Mutations in a minibinder against a Prevotellaceae DUF6965 domain-containing protein

Target sequence: MSIPYQKTYDRAVIQELVVWFRERFDRLPQSIQLRPGMVIPDVKVMVRNYFDVVQMHYENPTYGAQVHHLFEVRDCLLAQGFE

Starting binder sequence: SEEEELKELKKIYERIKELIAESDDKNADVVLEGNTVYVKVSDLKLLSAVVKHLKKARRALRKKFYVSVMLNPEFDEKKGVLIFYLRIRVVEKQ

Here is the predicted structure of the unmutated complex.
């Protein structure tokens, strides 16, 4: 509970992010450093778990999906030359 | 009703408690407080087991309830480990 405000995203934006990762899933690296001291040791497992969580949020119209970590992973991959 | 929501949430809590007890994740814990189950895990295999159960619960409850889940990773600098926090609620469909 260290973040008092978390951004929510509309469904079209979430869908685009899901498609981006699905198309690239097999090529994802094993680990990624999001920032100094914060390493995701198994990116595929994390992404799969986020997909499942996003799906559960998406089915509840009263709650927005919170996917800022997936955007952070994508941004980090792109900054490292991932395509 | 709130009573039915809490009853279903307690079942989720009990199953996650079992999953944690069966695991080797020294940083894992689960607490039921009010209308929310709070989970922390550091082992990705345990995280996957918890999420898999939440998917199963969602499917079983789909006619009457939503299963709401938030997932946030946080780095614990003292332990040098990434901890995944989940917050889970069961919400009746209108």
């Amino acid at each position: 509970m260290s973040i008092p405000y978390q951004k929510t995203y509309d469904r079209a934006v979430i869908q685009e992010l899901v498609v981006w990762f699905r198309e690239r899933f097999d090529r994802l690296p094993q680990s990624i450093q999001l920032r100094p001291g914060m390493v995701i040791p198994d990116v595929k497992v994390m992404v799969r778990n986020y997909f499942d969580v996003v799906q559960m949020h998406y089915e509840n119209p009263t709650y927005g999906a919170q996917v800022h970590h997936l955007f952070e992973v994508r941004d980090c991959l792109l900054a490292q030359g991932f395509e | 009703s709130e009573e039915e929501e809490l009853k279903e949430l307690k079942k989720i809590y009990e199953r996650i408690k079992e999953l944690i007890a069966e695991s080797d994740d020294k940083n894992a814990d689960v607490v039921l407080e009010g209308n929310t189950v709070y989970v922390k895990v550091s082992d990705l295999k345990l995280l996957s087991a918890v999420v898999k159960h939440l998917k199963k619960a969602r499917r079983a409850l789909r006619k009457k309830f939503y299963v709401s889940v938030m997932l946030n990773p946080e780095f614990d600098e003292k332990k040098g480990v990434l901890i995944f926090y989940l917050r889970i609620r069961v919400v009746e469909k209108q």

All structures, and the effects of all sequence changes, are computed rather than measured.

Variant 1. N72M replaces Asn72, on the binder's third strand, which hydrogen-bonds to target Gln6. The mutation is predicted to make the binder hold the target no differently. Met72 lies against target Tyr5 instead, so a nonpolar contact may offset the lost bond. The starting design remains the reference.

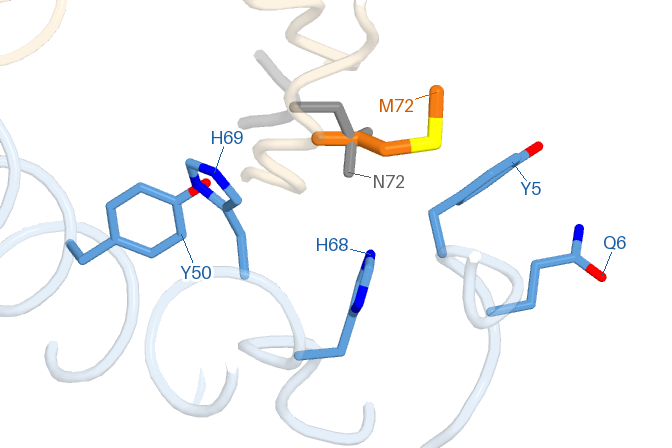
N72M beside target Tyr5 and Gln6, with the old side chain gray, the new one orange and target residues blue. Throughout, dashed lines are the polar contacts of just the one model drawn; the text follows the consensus of the predictions, so the two can differ.

Variant 2. P73S alters the next binder residue, a proline resting against target Tyr50 and His69. The variant's predicted affinity, set against the reference, comes out ahead. Ser73 hydrogen-bonds to both residues, whose polar groups probably suit a hydroxyl better than a proline ring. Serine also restores a backbone NH to the strand. This variant becomes the reference.

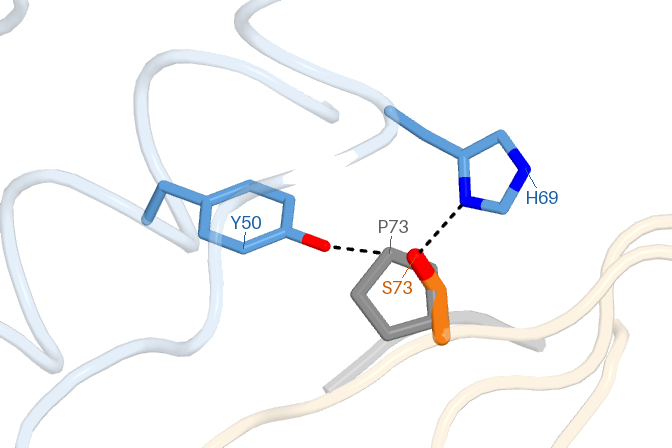
P73S with target Tyr50 and His69, the old binder superimposed on the new pose.

Variant 3. F75W/G80N changes binder Phe75, which lies against target Gly37 and Met38, and Gly80, which grazes Gly37. The pair yields a binder predicted to be about equivalent to the reference. Both new residues keep the same partners, suggesting that the added bulk finds little more to engage. Neither is kept.

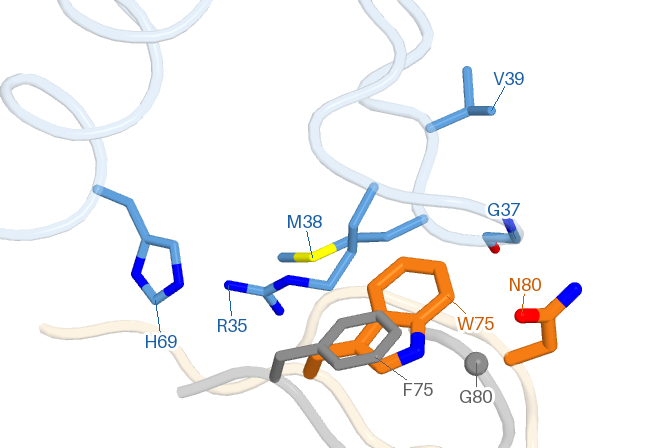
F75W/G80N near target Arg35, Gly37 and Met38.

Variant 4. M70N replaces a third-strand methionine that contacts target Tyr63 and Gly64. Modelling suggests essentially unchanged binding. Asn70 still meets Tyr63, so the long nonpolar side chain appears dispensable beside this target loop. The reference stands.

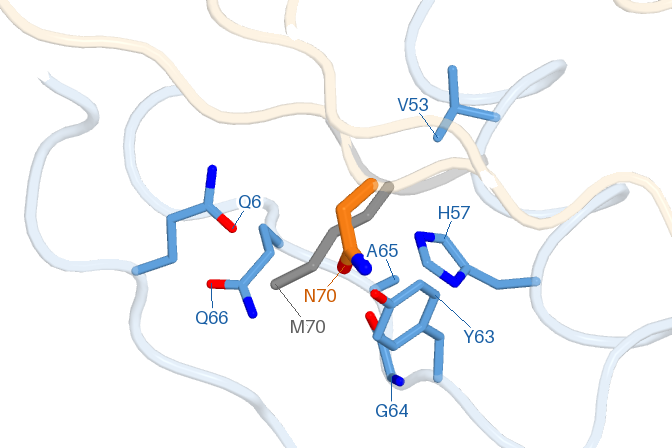
M70N beside target Tyr63, Gly64 and Gln66.

Variant 5. M70N/F84Y combines that mutation with one on the binder's fourth strand, where Phe84 touches target Met46 and Tyr50. Against the reference, predicted binding is superior. Tyr84 stays on Met46 and hydrogen-bonds to target His69, while Asn70 only brushes the target from Tyr63 to Gln66. Binder Arg89 gains a bond to Tyr63, and Ser73 loses its bond to Tyr50. Since M70N alone was neutral, the new tyrosine hydroxyl is the likely source of the gain, though it may depend on Asn70. Both mutations are carried forward.

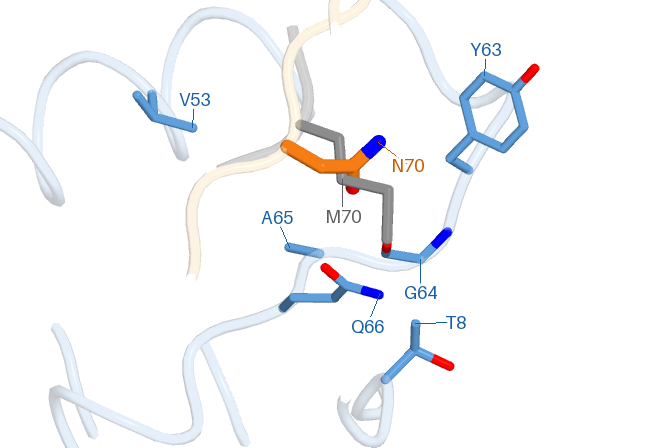
M70N with target Tyr63, Gly64, Ala65 and Gln66.

Variant 6. V30L enlarges a residue on the binder's first strand that has only marginal contact with target Met1. The mutation is predicted to make the design bind worse. Leu30 is just as peripheral, but binder Tyr84 loses its bond and packing with target His69. The local contacts do not explain this, although the larger side chain might shift the binder's sheet. Val30 is retained.

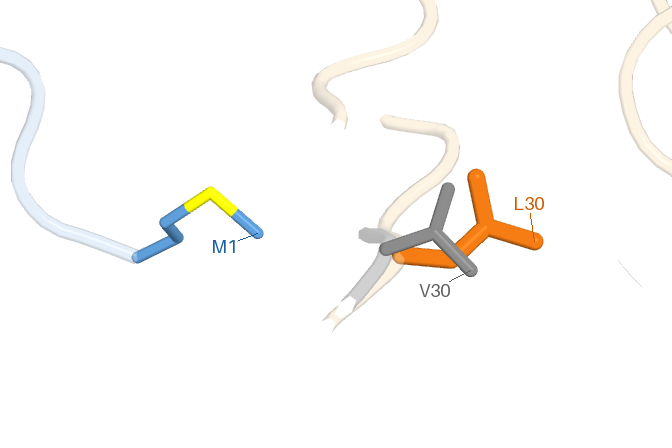
V30L near target Met1.

Variant 7. L82W alters a fourth-strand leucine that sits against target Met38, Ile40 and His69. Predicted affinity comes out far ahead of the reference. Trp82 keeps these partners and also reaches target Leu34. The broad indole ring probably fills a largely hydrophobic patch that leucine only partly covered. This variant becomes the reference.

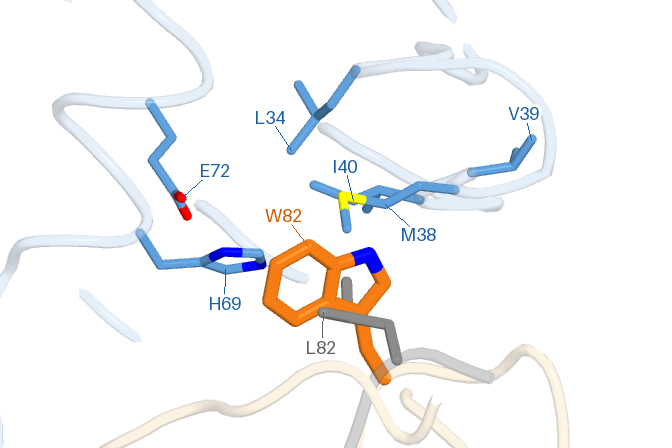
L82W among target Leu34, Met38, Ile40 and His69.

Variant 8. N72M is applied to the current reference, in which binder Asn72 touches target Gln6 and hydrogen-bonds to Gln66 and the Pro4 backbone. It yields a binder predicted to be tighter. Met72 gives up those bonds and lies against target Ile3, Gln6 and Gln66, while binder Arg89 leaves target Tyr63. The same mutation was neutral in variant 1, so the intervening changes may have positioned methionine to bury more surface, including Ile3. Met72 is carried forward.

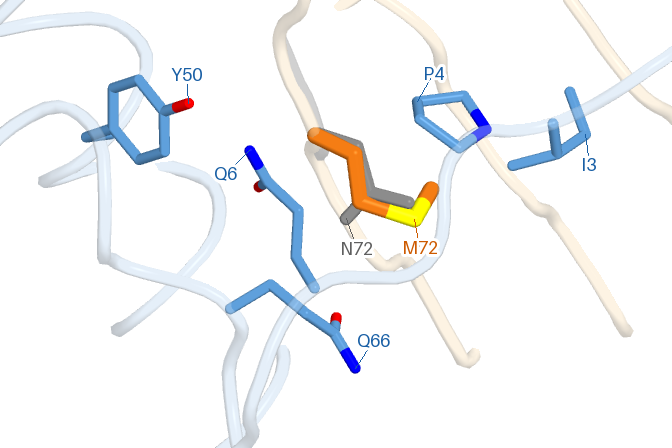
N72M with target Ile3, Pro4, Gln6 and Gln66.

Variant 9. L54R/L86F changes Leu54, which contacts target Met56 from the binder's second helix, and Leu86, a fourth-strand residue grazing target Val53. Modelling suggests much poorer binding. Arg54 all but leaves Met56, Phe86 gains nothing, and binder Val69 loses contact with Val53. A charge may be ill suited beside methionine, or the phenyl ring may crowd the binder's core; the two effects cannot be separated. Both leucines stay.

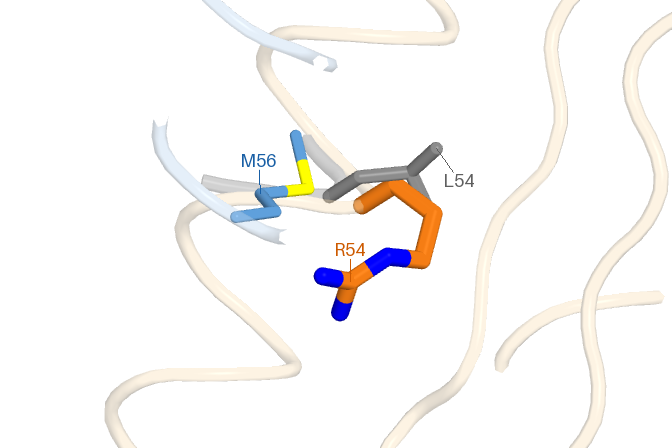
L54R beside target Met56.

Variant 10. M72E puts a carboxylate where binder Met72 meets target Ile3, Gln6 and Gln66. Predicted binding is far inferior to that of the reference. Glu72 touches only Gln66, and binder Asn70 loses a hydrogen bond to that residue. This site, which accepts neutral asparagine and methionine, probably cannot compensate for partly burying a negative charge. Met72 is retained.

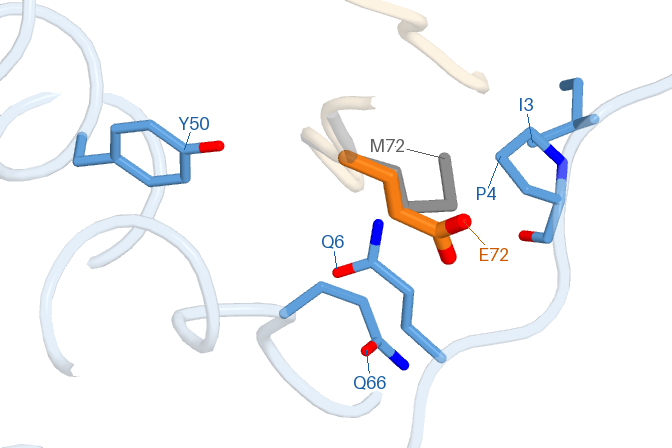
M72E with target Ile3, Gln6 and Gln66.

Variant 11. L71R/E77D replaces binder Leu71, which sits against Asn49, Tyr50 and Val53 of a target helix, and shortens loop residue Glu77, which forms a salt bridge with target Arg35. The pair is predicted to make the design bind far worse. The complex cannot be modelled reliably, so the new contacts are unknown. A bulky cation at a central hydrophobic position is a plausible cause, but the shorter acid may contribute too. The reference stands.

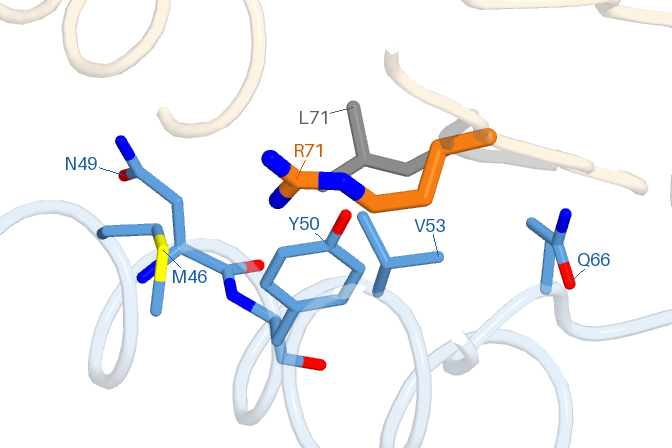
L71R with target Asn49, Tyr50 and Val53.

Variant 12. R58Q alters an arginine on the binder's second helix that touches target Met56 and forms a salt bridge with Glu59. Predicted affinity comes out ahead. Gln58 forgoes the salt bridge, stays against Met56 and hydrogen-bonds to its backbone. Binder Val67 now meets Met56, and Val69 gains packing with target His57 and a backbone bond to Tyr63, although Ser73 loses its bond to His69. The shorter, neutral side chain may let this end of the interface settle closer. This variant becomes the reference.

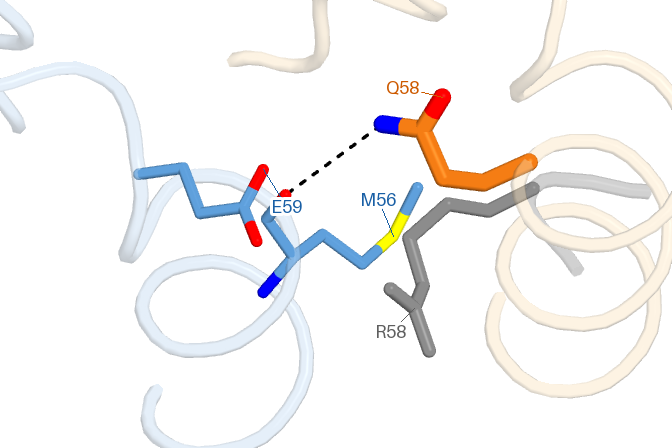
R58Q with target Met56 and Glu59.

Variant 13. L47W enlarges a leucine on the same binder helix that contacts target Asn49. It yields a binder predicted to be much looser. Trp47 additionally reaches target Met46 and Tyr50, but binder Val69 parts from Val53 and His57, and Gln58 exchanges its Met56 backbone bond for a bond to Glu59. The ring probably acts as a wedge in an already filled space. Leu47 stays.

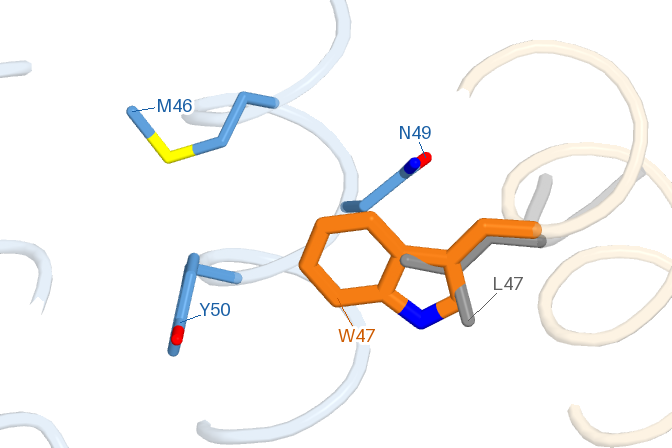
L47W against target Met46, Asn49 and Tyr50.

Variant 14. F75M/Y85I removes the aromatic rings of binder Phe75, on target Met38, and Tyr85, on target Ile3 and Pro4. Modelling suggests much poorer binding. Met75 keeps Met38 and adds Arg35, whereas Ile85 retains only Pro4. Binder Val69 also loses target His57, and Asn70 loses a bond to the Gly64 backbone. Flat rings may cover these surfaces better, but neither mutation is isolated, and neither is kept.

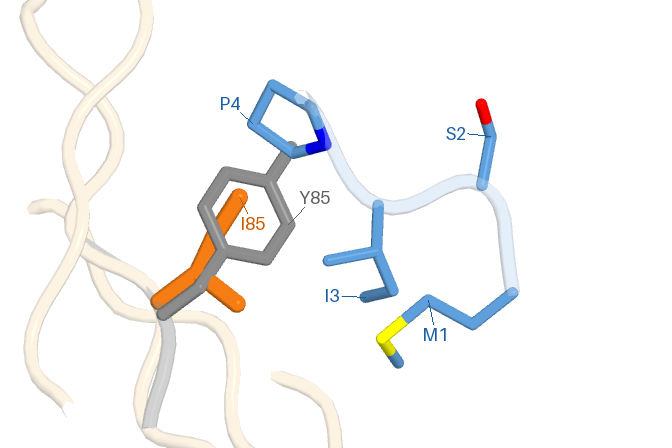
Y85I beside target Ile3 and Pro4.

Variant 15. L44F changes a leucine on the binder's second helix, nestled among target Pro41, Asp42, Val45 and Met46. Against the reference, predicted binding is far inferior. Phe44 adds target Ile40, yet binder Val69 loses its packing with His57 and its backbone bond to Tyr63. As at position 47, extra bulk seems to tilt the binder at the expense of distant contacts. Leu44 is retained.

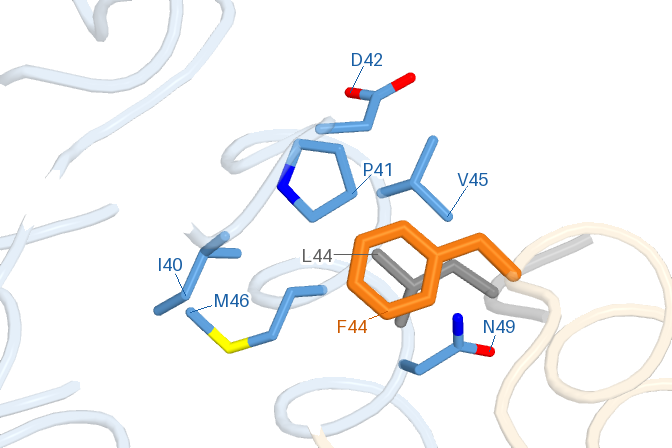
L44F among target Ile40, Pro41, Asp42, Val45 and Met46.

Variant 16. M72E is applied to the reference containing Gln58, where binder Met72 touches target Gln6 and Gln66. The mutation is predicted to make the design bind far worse. Glu72 keeps both neighbors, but binder Gln58 loses its bond to the Met56 backbone, and Val69 its packing with His57 and bond to Tyr63. The repeated loss supports a penalty for negative charge here. Met72 stays.

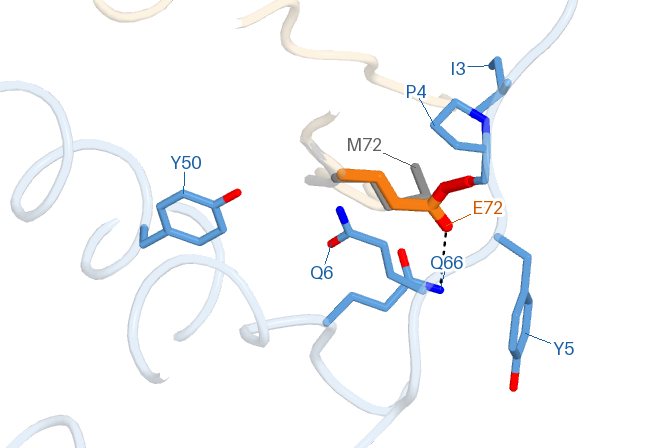
M72E with target Gln6 and Gln66.

The best design is variant 12, which carries R58Q/M70N/N72M/P73S/L82W/F84Y and is predicted to bind far better than the starting design, with a confidently modelled interface.

Final binder sequence: SEEEELKELKKIYERIKELIAESDDKNADVVLEGNTVYVKVSDLKLLSAVVKHLKKAQRALRKKFYVSVNLMSEFDEKKGVWIYYLRIRVVEKQ

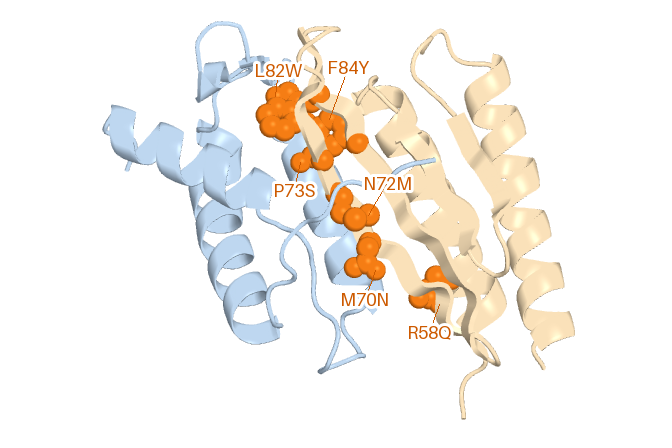
The final complex, with the target pale blue, the binder pale orange and side chains that differ from the start as orange spheres.

The predictions favor a binder whose sheet covers the target's hydrophobic surfaces and supplies neutral hydrogen-bonding groups beside them. The largest single gain comes from tryptophan at binder position 82, over target Leu34, Met38 and Ile40. Nearby, hydroxyl-bearing Tyr84 and Ser73 suit target His69 and Tyr50. Along the third strand, binder Val69 and Leu71 cover target Val53, Val69 adds backbone bonds to His57 and Tyr63, and methionine is preferred at 72, against Gln6 and Gln66. Position 70 accepts methionine or asparagine. On the binder's helix, the models favor leucine at 44 and 47 and glutamine at 58, against target Met56, with Ser48 bonding to target Asn49 and Lys55 pairing with Asp52.

The predictions disfavor aromatic bulk at binder positions 44 and 47, glutamate at 72 and leucine at 30. Evidence from paired mutations argues more tentatively against arginine at 54 or 71 and against removing the rings at 75 and 85. Added contacts appear to help only where the target has room for them and the rest of the interface stays seated.